# Editing a minibinder against a Holliday junction resolvase

A tryptophan, set in a helix and accompanied by several phenylalanines, marks the site addressed on this Holliday junction resolvase from Planctomycetota. All structures and binding effects described here were inferred by computation, and none was measured.

Target sequence: MADRSIHYEAAFEDYLRARGWPYVAVDETRKAIFGAAKIKSFDFLVYSQSGPNLLTDVKGRKFPDAVPGRKRGASRAWENWVTREDVEGLAEWEKVFGADFRAALVFAYWLQGPPQRAPFEDVHCFRDRHYAFRAIPLAEYVALARPRSQRWQTLAAPADQFSRAARDIAELL

Starting minibinder, 74 residues: MTQQELAKLLLEKIIKIAEELENGDAELSKEEAKYIVVILEELKDENEEEDEEFKKDVKQAIKYFIEFIKELEQ

Co-folded model of the target and the binder:
Amino acid sequence: MADRSIHYEAAFEDYLRARGWPYVAVDETRKAIFGAAKIKSFDFLVYSQSGPNLLTDVKGRKFPDAVPGRKRGASRAWENWVTREDVEGLAEWEKVFGADFRAALVFAYWLQGPPQRAPFEDVHCFRDRHYAFRAIPLAEYVALARPRSQRWQTLAAPADQFSRAARDIAELL
Amino acid sequence: MTQQELAKLLLEKIIKIAEELENGDAELSKEEAKYIVVILEELKDENEEEDEEFKKDVKQAIKYFIEFIKELEQ
């Protein structure tokens, strides 16, 4: 039985390994042991040869199937909400690490239908699930984001703007 | 760049953060310091087979941040 949050991070790690990109992963079990489980931070530090290294926070989301003749699922595509705490925490780490590092959100989209119906060119298969990883620098996300829930302190970017701004991780490396 | 080269780059950055803290040029919360210790433990464990100087420097950095955390708790 797969842990629902762990499979997204494991899939992203497998993707980084498959692409041969150097990274440092932060282990959730070790965070708990050292009393750091509550801090909002990055999950992976990924080397970039073209610009700042990435401090990445992975957010797992289901991506609905685009069934022919049905339009309701399309409006739920590109789910990209995060909490204000996620944003503030990741921004603080960008400040701590300085100009050679850049914060990015990585949305790990678990495709609920066949990859051929999804709007992604780079689809990664891990343990019989298909994922598309879409990255956006934190500053770009913040510029697009709007309050989503006052009660839960969440933000979200409009789906059309987000889908155009988010890109393959390779474009940031 | 290799995994080890990235690990060395990250360690170098963390040591710089420690130097800035010591000189009063930076601030770090207790929770952030704990997270840095987690990162350093990852570097230590994933690179056990690397050179002895790297391992020594990682252990020294861990010691620094452990003491930093203890001082904030007082």
């Amino acid at each position: 039985m797969a842990d629902r949050s762990i499979h997204y991070e494991a899939a992203f790690e497998d993707y980084l390994r498959a692409r041969g990109w150097p990274y440092v992963a932060v282990d959730e079990t070790r965070k708990a042991i050292f009393g750091a489980a509550k801090i909002k931070s990055f999950d992976f530090l990924v080397y970039s040869q073209s610009g700042p290294n990435l401090l990445t926070d992975v957010k797992g989301r289901k991506f609905p199937d685009a069934v022919p003749g049905r339009k309701r699922g399309a409006s739920r595509a590109w789910e990209n909400w995060v909490t204000r705490e996620d944003v503030e925490g990741l921004a603080e780490w960008e400040k701590v690490f300085g100009a050679d590092f850049r914060a990015a959100l990585v949305f790990a989209y678990w495709l609920q239908g066949p990859p051929q119906r999804a709007p992604f060119e780079d689809v990664h298969c891990f343990r019989d699930r298909h994922y598309a990883f879409r990255a956006i620098p934190l500053a770009e996300y913040v510029a697009l984001a709007r309050p989503r829930s006052q009660r839960w302190q969440t933000l979200a970017a409009p789906a059309d703007q987000f889908s155009r701004a988010a890109r393959d991780i390779a474009e940031l490396l | 760049m290799t995994q080890q080269e990235l690990a060395k780059l990250l360690l170098e950055k963390i040591i710089k953060i420690a130097e800035e803290l010591e000189n009063g040029d930076a601030e770090l919360s207790k929770e952030e310091a704990k997270y840095i210790v987690v990162i350093l433990e990852e570097l230590k464990d994933e690179n056990e087979e690397e050179d002895e100087e790297f391992k020594k420097d990682v252990k020294q950095a861990i010691k620094y941040f452990i003491e930093f955390i203890k001082e904030l708790e007082q």

Two binder helices formed most of the starting interface. Helix 1 lay along target P22, V24, L45, Y47 and F97, while helix 2 met the target's tryptophan, W93, and its R30, F34 and F42. Each trial made one edit to the current lead, the best design up to that point, and was compared with it.

Trial 1. E32V, in helix 2, decreased predicted affinity. The glutamate had rested against target I39 and W93, near the like charge of target E92. Valine touched target W93 and V96, and binder I36 lost its contact with the tryptophan. A short, branched side chain may have cost more in fit than it saved in repulsion. The starting design remained the current lead.

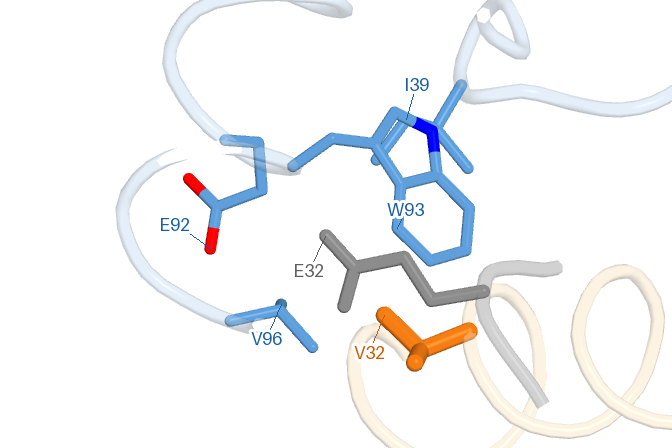
E32V beside target I39, E92, W93 and V96, with the old side chain gray, the new one orange and target residues blue. The close-ups each come from a single predicted structure, whose polar contacts are dashed; the description keeps to bonds found in a majority of the models.

Trial 2. Q3T, early in helix 1, gave a far poorer predicted binder and was dropped. Glutamine had lain against target P22 and hydrogen-bonded to the backbone of target Y23. Threonine only grazed both, probably being too short to make that bond.

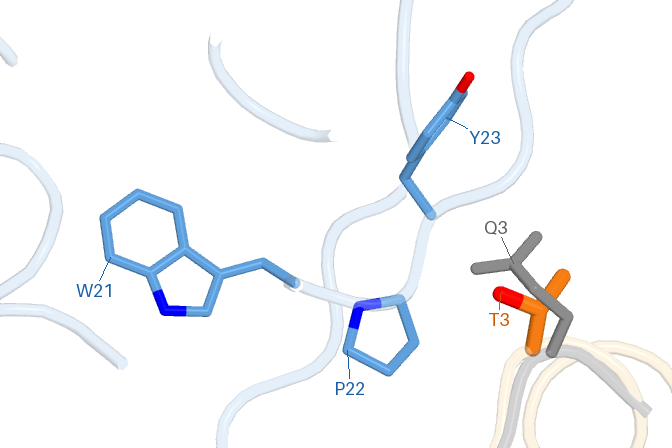
Q3T with target W21, P22 and Y23.

Trial 3. Y35F, in helix 2, was predicted to boost binding. Tyrosine had sat among target V26, K31, S41, F42 and W93, hydrogen-bonding to the F42 backbone. Phenylalanine gave up that bond and the K31 contact, kept the others and added target I39. In this largely nonpolar pocket, the hydroxyl's bond may not have repaid the cost of removing it from water. The edit was carried forward.

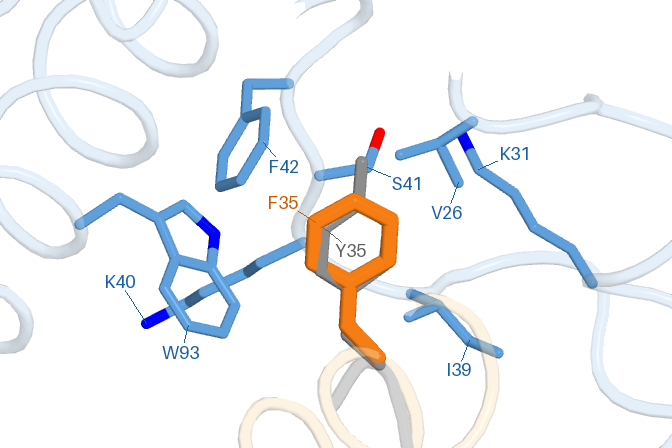
Y35F among target V26, K31, I39, S41, F42 and W93.

Trial 4. V38I, in helix 2, left predicted affinity about the same. Valine had touched target R30 and F34, and isoleucine reached target K31 as well. The extra carbon seemed to be accommodated without benefit, so the current lead kept valine.

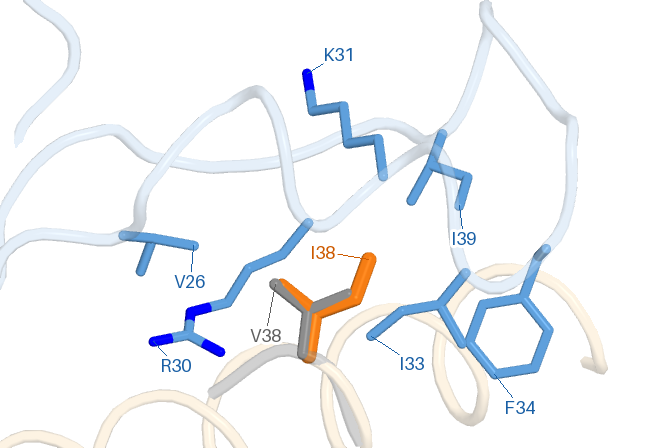
V38I near target R30, K31 and F34.

Trial 5. With I39W, in helix 2, predicted affinity decreased sharply. The binder's isoleucine had nestled against target F42. The variant could not be placed reliably on the target, so its contacts were unknown, though the bulky indole plausibly did not fit. The edit was discarded.

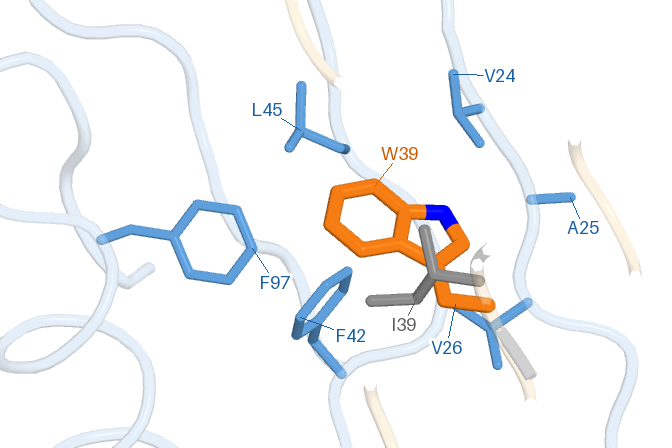
I39W with target V24, V26, F42, L45 and F97.

Trial 6. K34Y, in helix 2, was predicted to diminish binding and was not kept. Both lysine and tyrosine leaned on target F34. Elsewhere, binder I66 lost contact with that ring, while binder E42 gained a hydrogen bond to the backbone of target D27. These mixed shifts did not clearly explain the loss.

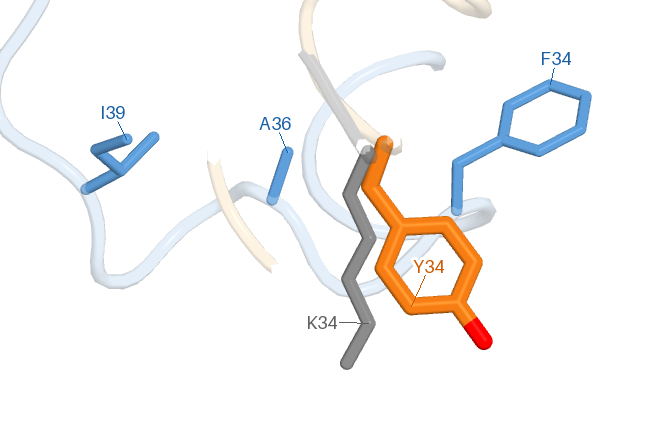
K34Y beside target F34, A36 and I39.

Trial 7. E32Q made no appreciable difference to predicted binding, and glutamate stayed. Glutamine preserved the contact with target W93 and removed the like charge near target E92. Taken with the loss for valine, this suggested that length or shape mattered more than charge at this helix 2 position.

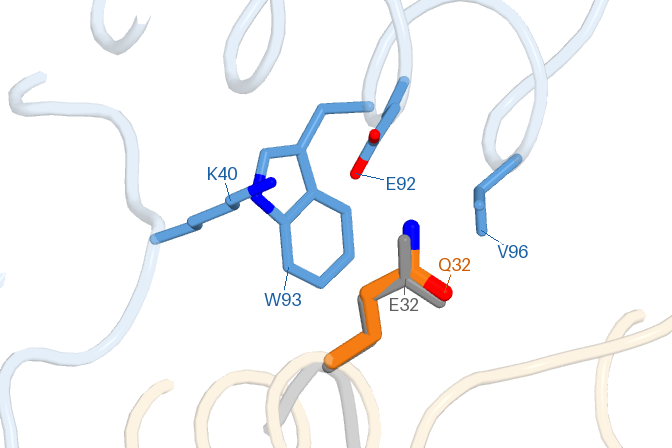
E32Q near target E92, W93 and V96.

Trial 8. L6S, in helix 1, greatly decreased predicted affinity. Leucine had covered target P22, Y23, V24, L45 and Y47. Serine retained only Y47, adding a hydrogen bond to it through the binder's backbone. That bond apparently could not make up for uncovering a hydrophobic patch, and the edit was dropped.

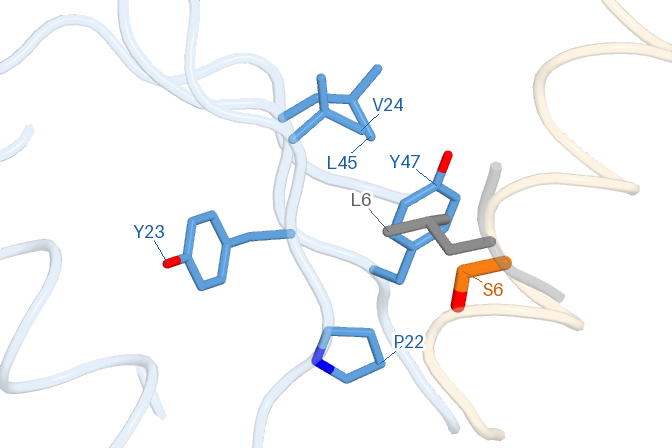
L6S with target P22, Y23, V24, L45 and Y47.

Trial 9. L9D, in helix 1, produced a much poorer predicted binder and was discarded. Leucine had only brushed target N53 and F101, and aspartate made no lasting contact, so direct contacts explained little. A charge beside the nonpolar interface may have been costly, or aspartate, a poor helix former, may have unsettled the binder itself.

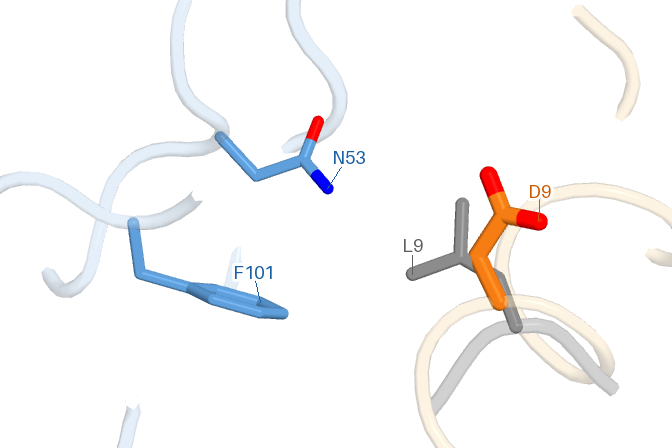
L9D near target N53 and F101.

Trial 10. Q3F was predicted to diminish binding severely. The ring made only glancing contact with target P22, Y23 and V24, and could not replace glutamine's hydrogen bond to the Y23 backbone. Both a small polar residue and a large aromatic one had now lost that bond, pointing to it as the likely cause. Glutamine stayed.

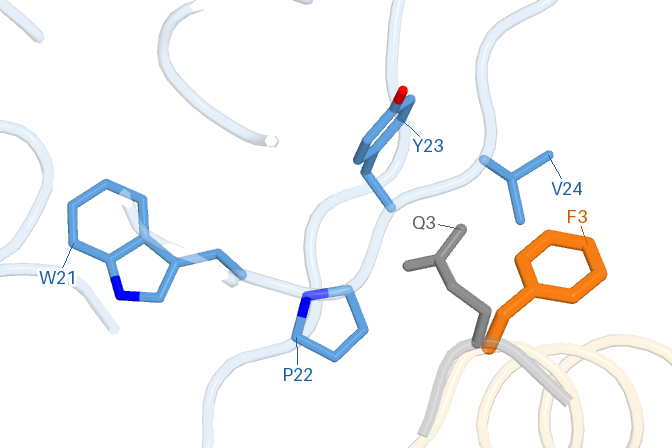
Q3F beside target W21, P22, Y23 and V24.

Trial 11. After K13R, in helix 1, predicted affinity was essentially unchanged. Lysine had lain against target F97 and F101 and hydrogen-bonded to the F97 backbone. Arginine did the same and also bonded to the backbone of target V96. Either long, positive side chain seemed adequate, and the current lead kept lysine.

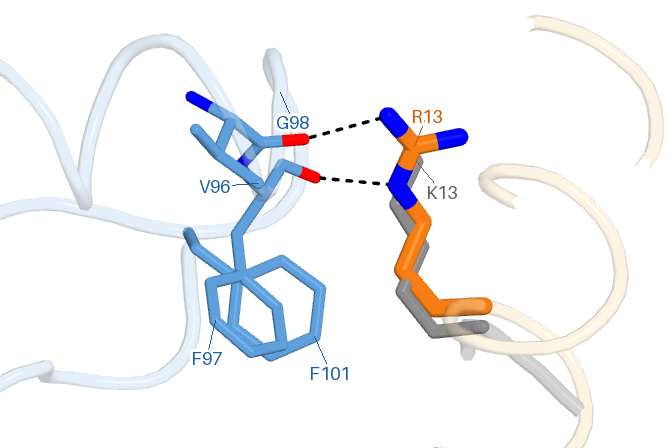
K13R with target V96, F97 and F101.

Trial 12. I39R made the design a far poorer predicted binder and was dropped. As with tryptophan, no dependable bound arrangement emerged. Both replacements were larger than isoleucine, and arginine also brought a charge, suggesting that the space against target F42 suited a compact nonpolar group.

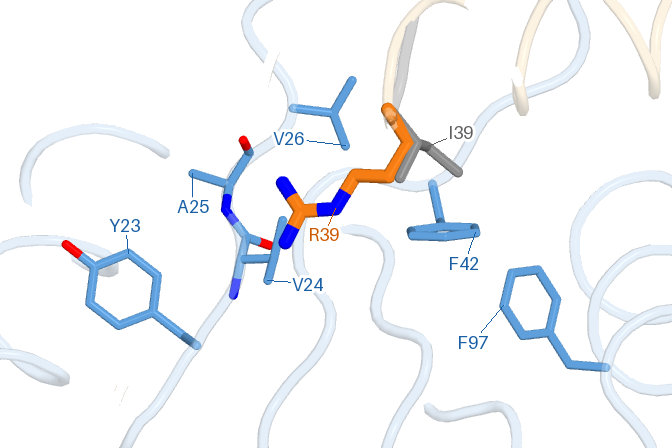
I39R laid onto the earlier design's pose, near target V24, V26, F42 and F97.

Trial 13. Predicted affinity decreased with V38Q. Glutamine kept valine's contacts with target R30 and F34, added target V26 and K31, and hydrogen-bonded to the backbone of target D27. However, binder I39 lost its contact with target F42. Since isoleucine had been tolerated at position 38, the polar amide may have been costly to bury or disturbed its neighbour's packing. Valine was retained.

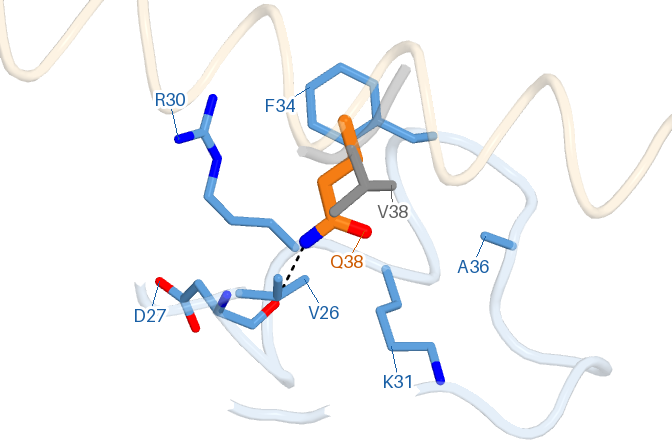
V38Q among target V26, D27, R30, K31 and F34.

Trial 14. L6F, in helix 1, yielded a better predicted binder. Phenylalanine kept leucine's contacts with target P22, Y23, L45 and Y47, and exchanged target V24 for V46 and N53. Nearby, binder L10 shifted from target F97 to F101. The ring probably covered this patch more fully, consistent with the large loss for little serine. The edit joined Y35F in the current lead.

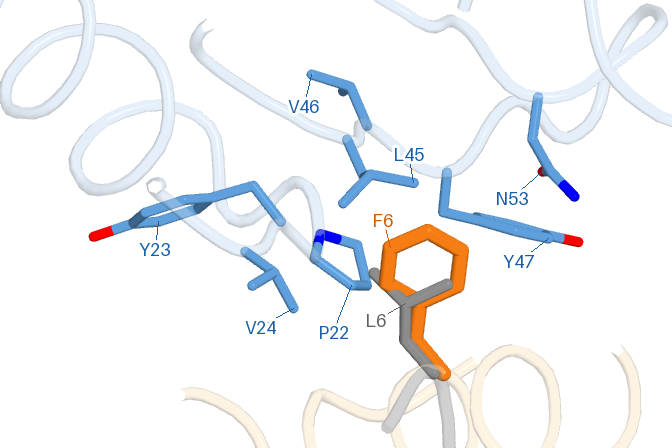
L6F with target P22, Y23, V24, L45, V46, Y47 and N53.

Trial 15. E46N, in helix 2, was predicted to neither boost nor diminish binding appreciably. Glutamate had skimmed target Y23, V24 and A25, while asparagine made no persistent contact. There was apparently little to lose at this edge of the interface, and the edit was not kept.

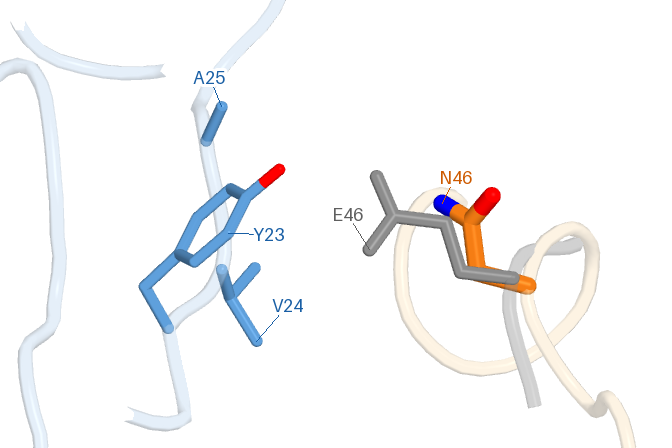
E46N near target Y23, V24 and A25.

Trial 16. Predicted affinity held about level with A26M, in the loop between helices 1 and 2. Alanine had made no consistent target contact, whereas methionine reached target V96. A peripheral touch from a flexible side chain probably added little, and alanine stayed.

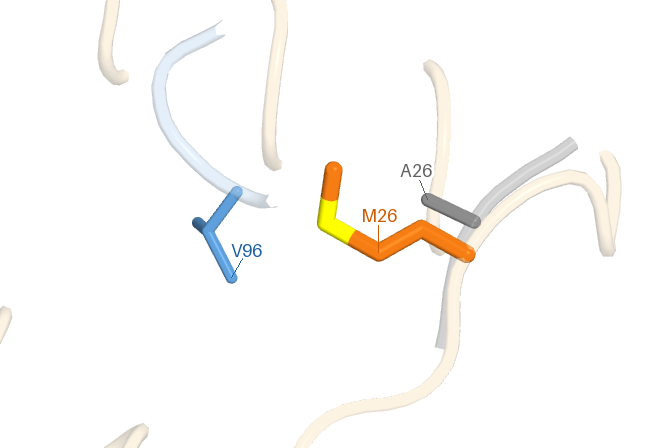
A26M beside target V96.

The best design overall carried Y35F and L6F. It was a far better predicted binder than the starting design, and its interface was modelled with confidence.

Final sequence: MTQQEFAKLLLEKIIKIAEELENGDAELSKEEAKFIVVILEELKDENEEEDEEFKKDVKQAIKYFIEFIKELEQ

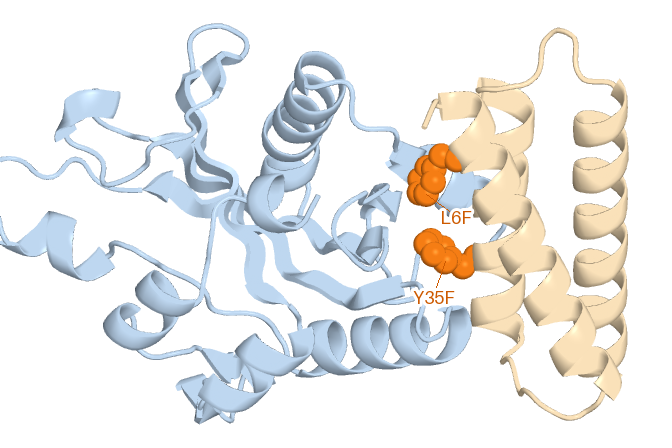
The whole final complex, with the target pale blue, the binder pale orange and the side chains from L6F and Y35F as orange spheres.

For this target, the predictions favor an aromatic anchor on each contacting helix. Phenylalanine was preferred at binder position 6, over the patch around target P22, L45 and Y47, and at position 35, among target V26, F42 and W93. They also favor compact nonpolar residues beside the second anchor: isoleucine at binder position 39 against target F42, and valine or isoleucine at 38 against target R30 and F34.

Around this core, the predictions favor glutamine at binder position 3 and lysine or arginine at 13, both reaching the target's backbone, and glutamate or glutamine at 32 beside target W93. Binder L9 and K34 fared better than the one replacement tried for each. Binder E42 and D45 formed salt bridges with target R30, but their contribution went untested.

The changes to avoid, by these predictions, are bulk or charge at binder position 39, small or polar replacements like those tried at 6, 9 and 38, valine at 32, and losing the hydrogen bond at 3. Extra contacts or hydrogen bonds alone did not reliably increase predicted affinity, which appeared to depend more on how well nonpolar side chains fitted the target's hydrophobic patches.